# Pairing a minibinder with a MaoC family dehydratase

How does a small protein grip a surface made of loops, a strand and scattered charges? This site on a MaoC family dehydratase from Sphingobium poses that problem. Exposed backbone needs well-aligned hydrogen-bond partners, and charged side chains need company that can compete with water.

The target sequence: MPVPIASPENDEMGVMQIDGIAFGTLEKHEGRTFGPSAWRDITQARVDLFADATDDHQWIHVDTRRAGQELGGTIAHGFLTLSLLPTMMEDLLRVEGVGHILNYGLNRVRFIQPVRTGQRVRSRLRILGVESRGAGRMVCCEMTVEVEGESRPACVAETVMLYLPAVPA

The starting binder, 79 residues long: MEKQTFIFKSKKAIIHAVAIRNEETGKWTLAWAKYDLKGKPKQRSSLPVKNPKNLAKEALKILKDLYEDLGDLKLIEEE

Folding the sequences together gives this model.
């Protein structure tokens, strides 16, 4: 289908809840891909805030005049793109019956291509594996960050999350 | 590109699905969008198809396995 997909970013999706999957059935969803998420704008303002938060003011990210002349525009920090994953996951995977989700880390991350300011990103999540860990489940996911109009992803990351079941009150 | 599309419906949801064959590997994937009866999108997902001999039957089996609470899910259109 050559027609561009219409963007729903304006709805915020904030009043829409995605359907969840039950904690007890997590294993049956191995291999399943969720998404894509809603598009998110990578604005210069967002990049500037990330630069301030991380003390990373390299000219390629924040000097719009120089980057405009030498690169055709500024680019986002690779770690900004990675840092969007937790909130993108909320658009992709909701697990019911969970008390806490602990960020166990990342197995691997690859930054495939830069994201230029003015572009939009979204992600997809594929469940790679689910392992029992006590009462919990260790869930490994491959998250792929897509760039609007591009065939190559910006980022591919393997997230590892520990899902702990809700405790009776 | 080899594909087949389906619409499934129950009293709780409408699911638009497509089964697509990867030309390089010959493997099939089922991709779908689930909507509530008001047409509001609730989930987009995909899964590899293990048995592509009857795609409509296999798609229904997959969706019934994954969505236990949808009730009587029926194929209403295929192309």
């Amino acid at each position: 289908m050559p027609v561009p997909i219409a963007s729903p970013e304006n709805d915020e999706m904030g009043v829409m809840q995605i359907d969840g999957i039950a904690f007890g059935t997590l294993e049956k969803h191995e291999g399943r891909t969720f998404g894509p998420s809603a598009w998110r704008d990578i604005t210069q303002a967002r990049v500037d805030l990330f630069a301030d938060a991380t003390d990373d003011h390299q000219w390629i990210h924040v000097d719009t005049r120089r980057a405009g002349q030498e690169l055709g525009g500024t680019i986002a920090h690779g770690f900004l793109t990675l840092s969007l994953l937790p909130t993108m996951m909320e658009d992709l995977l909701r697990v019911e019956g969970v008390g806490h989700i602990l960020n166990y880390g990342l197995n691997r991350v690859r930054f495939i291509q830069p994201v230029r300011t003015g572009q939009r990103v979204r992600s997809r999540l594929r469940i790679l594996g689910v392992e029992s860990r006590g009462a919990g489940r260790m869930v490994c996911c491959e998250m792929t960050v897509e760039v609007e109009g591009e065939s190559r992803p910006a980022c591919v990351a393997e997230t590892v999350m520990l899902y702990l079941p809700a405790v009776p009150a | 590109m080899e594909k087949q599309t389906f619409i499934f419906k129950s009293k709780k949801a409408i699911i638009h699905a497509v089964a697509i064959r990867n030309e390089e590997t010959g493997k099939w994937t089922l991709a779908w969008a689930k909507y509530d009866l008001k047409g509001k999108p609730k989930q987009r997902s995909s899964l590899p198809v293990k048995n592509p001999k009857n795609l409509a039957k296999e798609a229904l089996k997959i969706l019934k396995d994954l969505y236990e609470d949808l009730g009587d899910l029926k194929l209403i259109e295929e192309e």

All structures and outcomes here are model predictions, untested by experiment.

At the start, the binder's fourth strand makes backbone hydrogen bonds from Lys42, Arg44 and Ser46 to the target's Asp19, Gly35 and Thr33, respectively. The binder's Gln43, Ser45 and Tyr67 all hydrogen-bond to the target's Arg32. Each round mutates the working design, meaning the best so far, and is compared with it. Mutations always refer to the binder.

## Round 1: K42P/S46N

The predicted verdict on K42P/S46N is a large loss. No reliable bound structure emerges. Both original residues pair with target backbone, and proline lacks the amide hydrogen that such pairing often needs. That makes K42P a plausible culprit, though the two mutations are not separated.

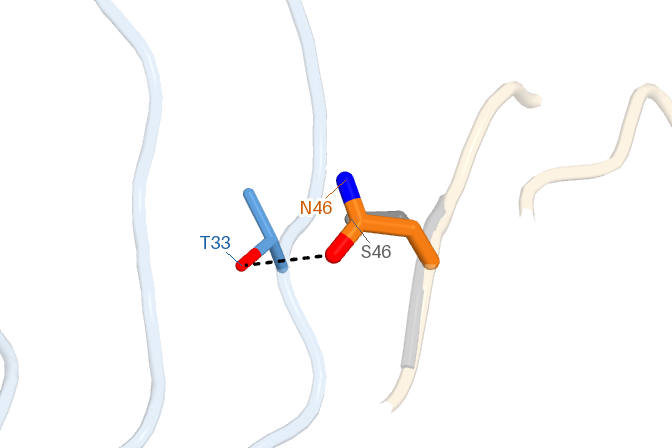
S46N beside the target's Thr33, with the old side chain gray, the new one orange and target residues blue. Here and below, any dashes link polar atoms that lie close in one sampled model; only those that persist from model to model count as bonds in the text.

## Round 2: P41D/Q43E

For P41D/Q43E, the predicted binding outlook is negative. The binder's Glu43 forms a salt bridge with the target's Arg32, but loses glutamine's hydrogen bond to the backbone of target Asp19 and puts a negative charge near that acid. The new Asp41 only grazes the target's Gln17. Either mutation could be responsible.

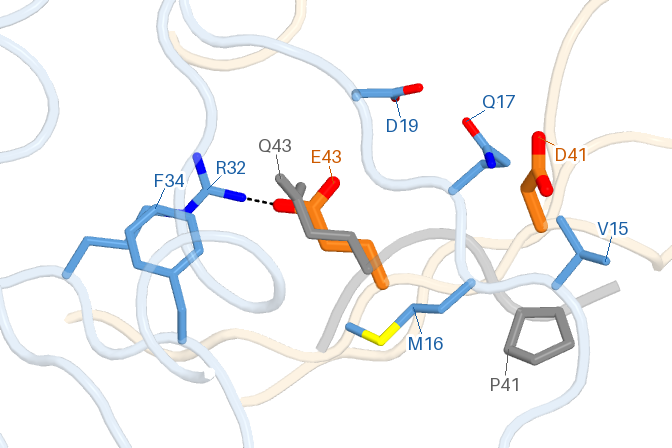
Q43E and P41D with the target's Gln17, Asp19 and Arg32.

## Round 3: K42R/K74E

With K42R/K74E, the complex is predicted to form more readily, and both mutations enter the working design. Like lysine, the binder's Arg42 lies against the target's Asp19 and pairs with its backbone, while position 74 makes no lasting contact before or after. Arginine's broad, charged tip may suit the nearby acid, but the unchanged contacts do not explain the gain.

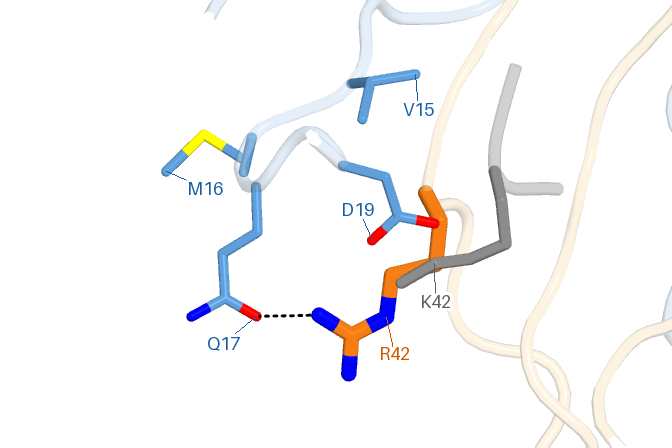
K42R near the target's Gln17 and Asp19.

## Round 4: A31E/R42K/Q43E

The A31E/R42K/Q43E variant is expected to be a weaker binder. Its Glu31 loses alanine's faint contact with the target's Pro8, while the restored Lys42 keeps its hold on target Asp19 and adds a hydrogen bond to the backbone of Gln17. Glu43 again bridges to the target's Arg32 at the expense of the Asp19 backbone bond. Q43E has now appeared in two setbacks, but never alone.

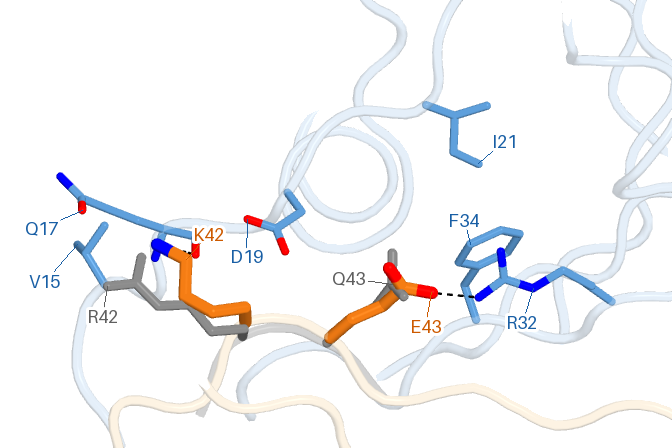
R42K and Q43E among the target's Gln17, Asp19 and Arg32.

## Round 5: A17M/S46A

A17M/S46A comes out neutral in the prediction, so the working design stands. The binder's Met17 gives up a marginal contact with the target's Pro8. Ala46 retains the backbone hydrogen bond to the target's Thr33, suggesting that serine's hydroxyl is dispensable here.

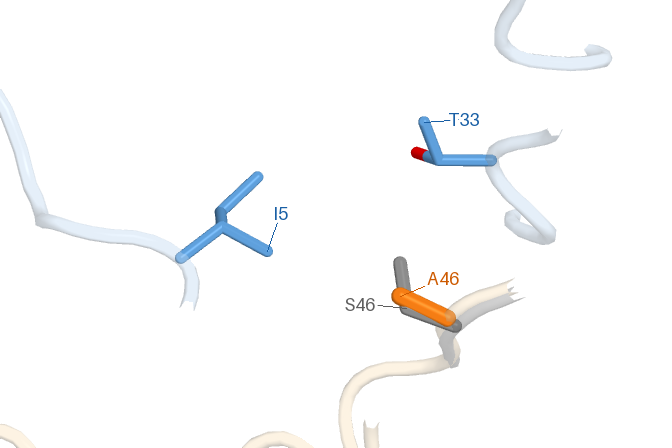
S46A with the target's Ile5 and Thr33.

## Round 6: L47F

The modelled binding outlook for L47F is positive, and the mutation is carried forward. The binder's Phe47 rests on the target's Gly31 and Arg32, as leucine did. A flat ring may cover this patch better, since glycine leaves its backbone exposed. Elsewhere, the binder's Pro41, Arg44 and Glu68 gain packing against the target's Met13, Pro36 and Thr25, respectively.

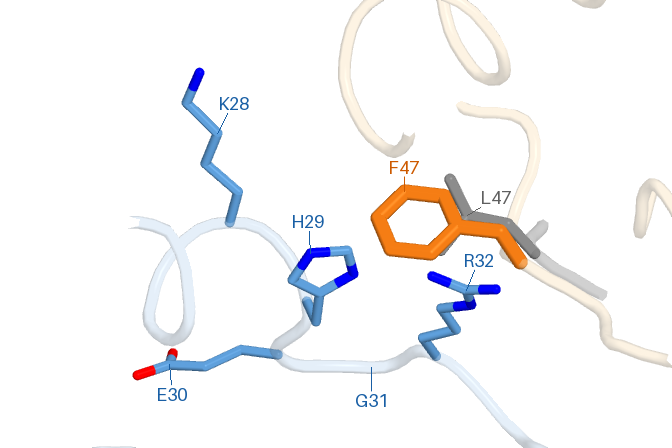
L47F beside the target's Gly31 and Arg32.

## Round 7: T5K

After T5K, the complex is predicted to form about as readily, and the mutation is set aside. Threonine made no consistent contact, and the binder's new Lys5 just brushes the target's Glu9, forming no salt bridge despite the opposite charges. The binder's Arg44 also loses its contacts with target Asp11.

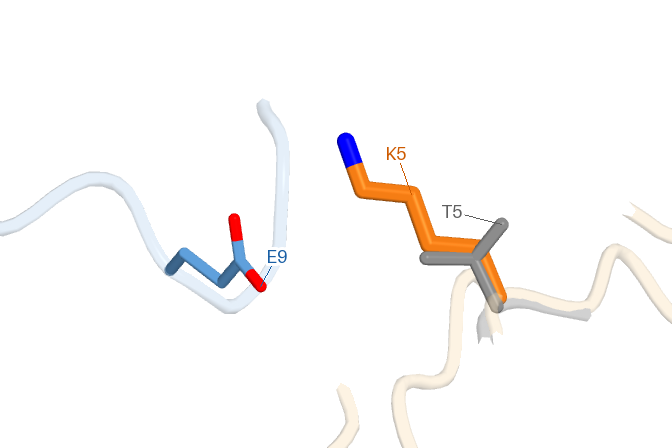
T5K near the target's Glu9.

## Round 8: S45N

The S45N variant is predicted to bind far more weakly. The binder's Asn45 keeps the hydrogen bond to the target's Arg32 but loses serine's bond to the Thr33 backbone. The disturbance spreads: despite some new contacts elsewhere, the binder's Arg42 and Gln43 both lose their hydrogen bonds to the backbone of target Asp19. The larger amide probably fits poorly where the chains run close together.

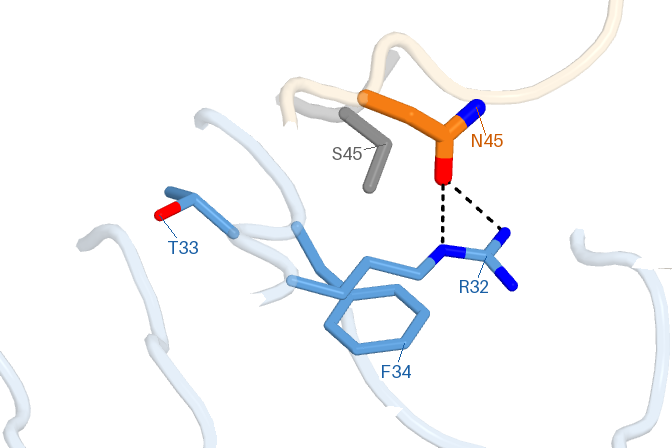
S45N with the target's Arg32, Thr33 and Phe34.

## Round 9: Q43N

The computed verdict on Q43N is neutral, and glutamine stays. The binder's shorter Asn43 still bonds to the backbone of the target's Asp19 but no longer reaches Arg32 or Phe34. New packing of the binder's Ser45 on target Arg32 may compensate.

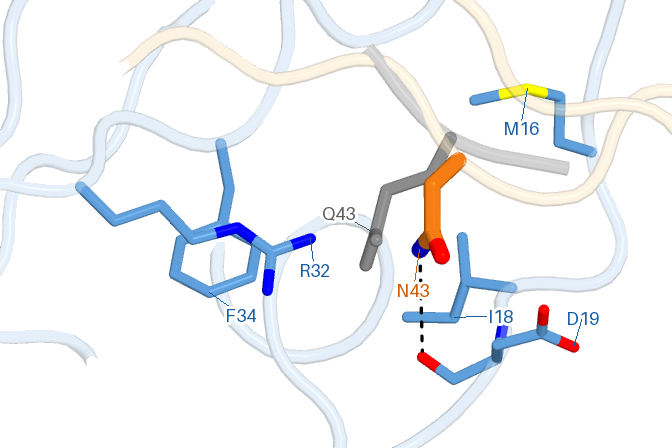
Q43N with the target's Asp19, Arg32 and Phe34.

## Round 10: S46T/F47Y

For S46T/F47Y, the predicted binding outlook is unchanged, and neither mutation is kept. The binder's Thr46 adds hydrogen bonds to the target's Thr33. Tyr47 bonds to the backbone of target Lys28 and stays on Arg32, but leaves Gly31. The extra bonds may merely replace those these groups would make with water.

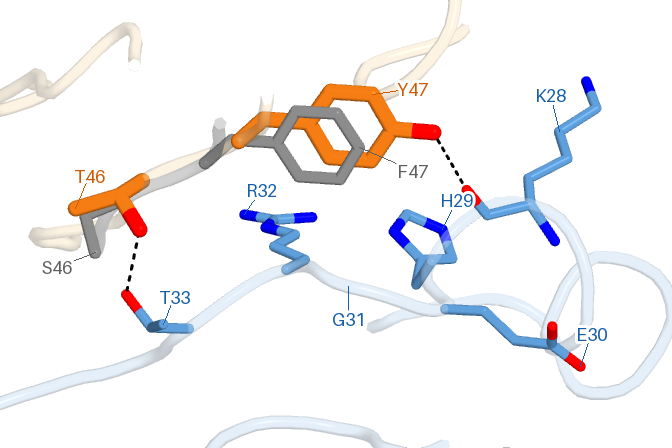
F47Y and S46T with the target's Lys28, Gly31, Arg32 and Thr33.

## Round 11: R44Y

With R44Y, the complex is expected to form about as readily, so arginine remains. The binder shifts, and its Tyr44 lies against the target's Pro8 and Met16 instead of Asp11, Met13 and Pro36. The backbone hydrogen bond to target Gly35 survives, suggesting that this pairing can accommodate quite different side chains.

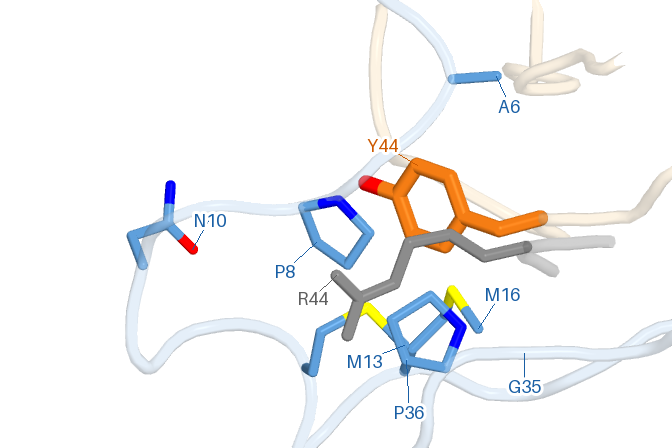
R44Y among the target's Pro8, Met13, Met16, Gly35 and Pro36.

## Round 12: A31P/R42F/R44F

The A31P/R42F/R44F variant is a far weaker binder in the model, with no dependable placement on the target. It removes the binder's Arg42, which by now forms a salt bridge with target Asp19, and Arg44, which contacts target Asp11. It also puts proline into the binder's third strand. Lost polar contacts or a distorted sheet could each account for the result.

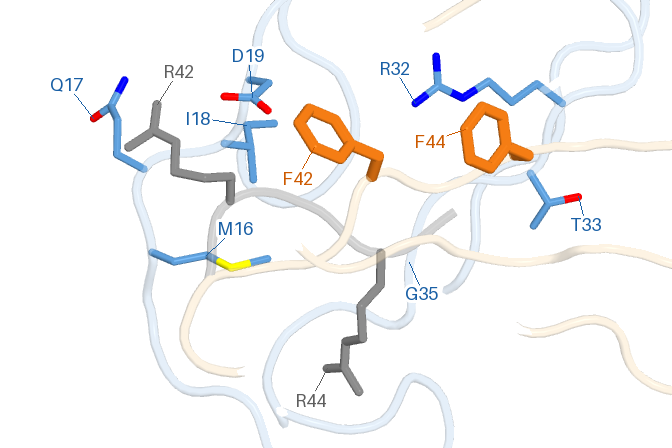
R44F and R42F, laid onto the earlier design's pose, near the target's Asp19 and Gly35.

## Round 13: R44V/F47H/L66D

The prediction for R44V/F47H/L66D is a large loss. Again the bound structure is too uncertain to read. Valine lacks the reach of the binder's Arg44, histidine makes the ring at 47 more polar, and aspartate replaces a leucine that rested on the target's His29. Several packing contacts are at risk together, so no one mutation can be blamed.

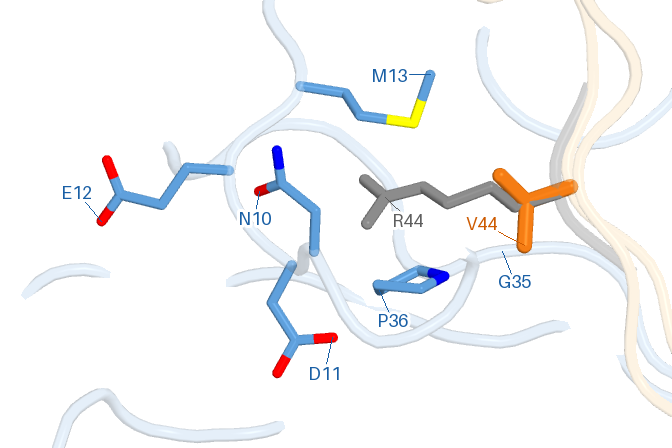
R44V, laid onto the earlier design's pose, with the target's Asp11, Met13, Gly35 and Pro36.

## Round 14: F47Y

For F47Y alone, the computed binding outlook is neutral, and phenylalanine stays. The binder's Tyr47 covers the same target residues, Gly31 and Arg32. The ring appears to supply what matters, with the hydroxyl adding little.

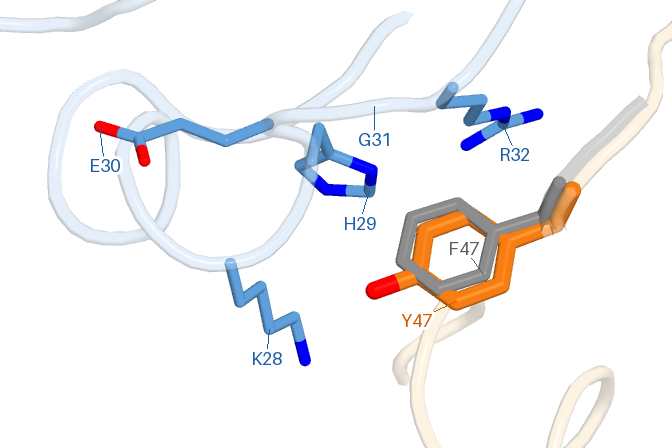
F47Y beside the target's Gly31 and Arg32.

## Round 15: A31L/R42T

After A31L/R42T, the complex is predicted to form about as readily, leaving the working design unchanged. The binder's Leu31, like alanine, only skims the target's Pro8. Thr42 trades the salt bridge with target Asp19 for a hydrogen bond, and its backbone now pairs with Ile18. A positive charge at 42 therefore seems optional, perhaps provided some polar contact remains.

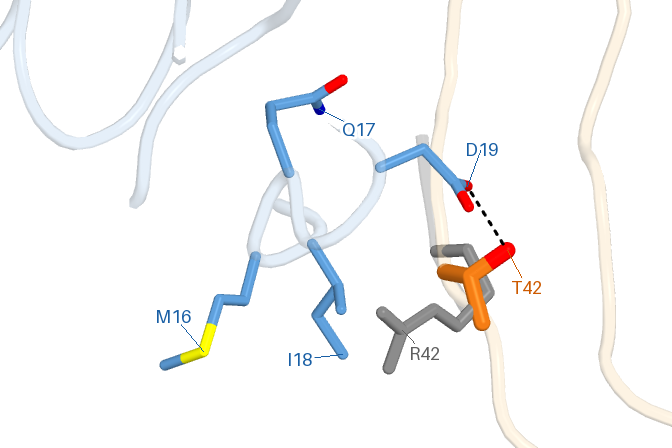
R42T with the target's Ile18 and Asp19.

## Round 16: D36E/P48L/E68D

The D36E/P48L/E68D variant is expected to bind much more weakly. The binder's Asp68 swaps packing on the target's Thr25 for a salt bridge with Lys28, Leu48 loses proline's light touch on target Gly31, and position 36 stays out of contact. The binder shifts, and its Arg42 loses backbone pairing with target Asp19. That disruption may outweigh the new salt bridge, though its source is unclear.

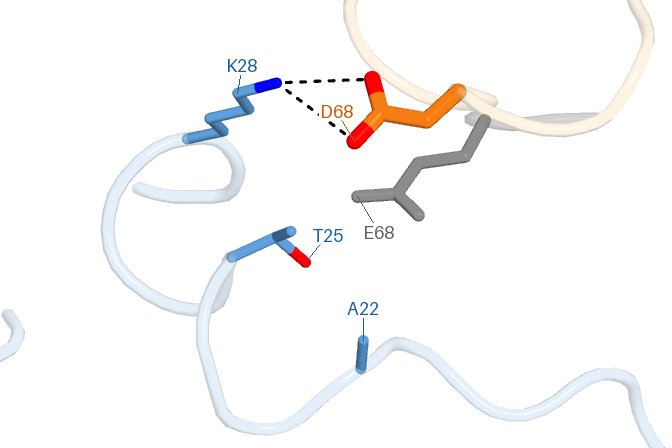
E68D with the target's Thr25 and Lys28.

## Round 17: A31K/Q43D/E79Q

The predicted verdict on A31K/Q43D/E79Q is a gain, and all three mutations join the working design. Where alanine hardly met the target, the binder's Lys31 forms a salt bridge with target Asp11. Asp43 bridges to the target's Arg32 and packs on Gln17, giving up the Asp19 backbone bond. Position 79 remains out of contact.

The two salt bridges plausibly help, though neither is tested alone. Asp43 also sits near the target's Asp19, as Glu43 did, so that like-charge approach evidently need not spoil a design.

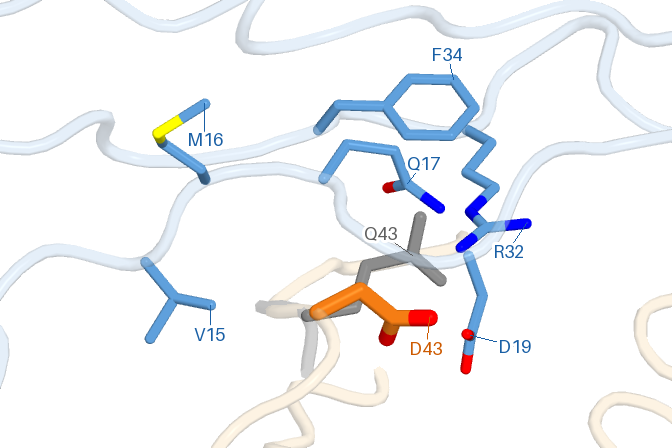
Q43D with the target's Gln17, Asp19 and Arg32.

## Round 18: H16Y/A17F/S45G

For H16Y/A17F/S45G, the predicted binding outlook is negative, and the mutations are dropped. The binder's Tyr16 extends histidine's packing on the target's Ile5 and Pro8 to Ala6 and Ser7, while Phe17 stays marginal. Gly45 loses serine's hydrogen bond to target Arg32, and neighboring Arg44 loses its backbone pairing with target Gly35. Glycine may loosen the strand, but all three mutations could contribute.

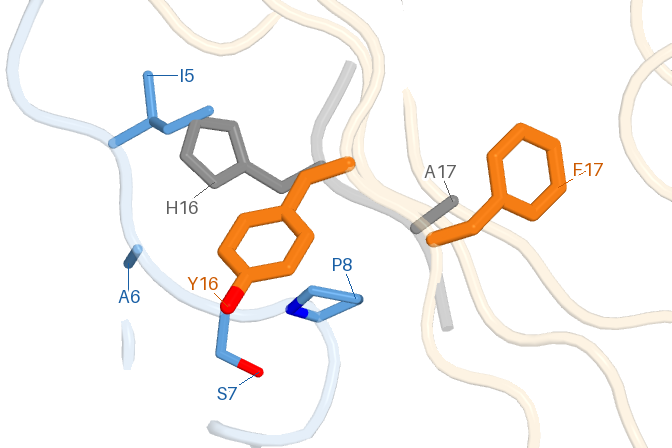
H16Y and A17F with the target's Ile5, Ala6, Ser7 and Pro8.

## What this target wants

The best design comes from round 17 and is predicted to bind far better than the start, with a confidently modelled interface. It carries A31K/K42R/Q43D/L47F/K74E/E79Q.

Its sequence: MEKQTFIFKSKKAIIHAVAIRNEETGKWTLKWAKYDLKGKPRDRSSFPVKNPKNLAKEALKILKDLYEDLGDLELIEEQ

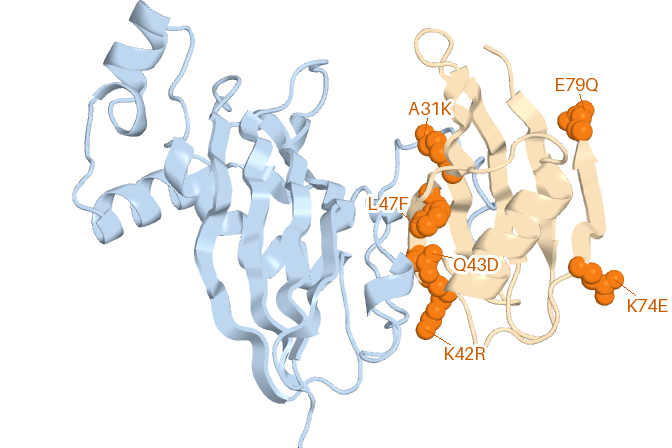
The final complex, with the target pale blue, the binder pale orange and side chains that differ from the start as orange spheres.

The predictions favor a binder strand whose positions 42, 44 and 46 pair with the backbone of the target's Ile18, Gly35 and Thr33. Side chains there have some latitude: arginine or threonine at 42, arginine or tyrosine at 44, and serine, alanine or threonine at 46. Position 45 is fussier, favoring a small serine that bonds to the target's Arg32. Position 47 favors an aromatic ring over target Gly31 and Arg32, the only gain traced to a single mutation.

Around this strand, the favored design matches charges, although the individual contributions are unresolved. The binder's Lys31 and Arg44 meet the target's Asp11, Lys34 and Arg42 meet Asp19, Lys3 meets Glu9, Asp43 meets Arg32, and Glu68 meets Lys28. The binder's His16 and Leu66 add packing on the target's Pro8 and His29, respectively.

The predictions argue most directly against asparagine at 45. Combinations containing glycine at 45, glutamate at 43 or a new proline in a contacting strand also fare poorly, as do those that replace several interface side chains with ones lacking their polar or packing contacts. Above all, the models discourage trading the strand's backbone pairing for an extra side-chain contact.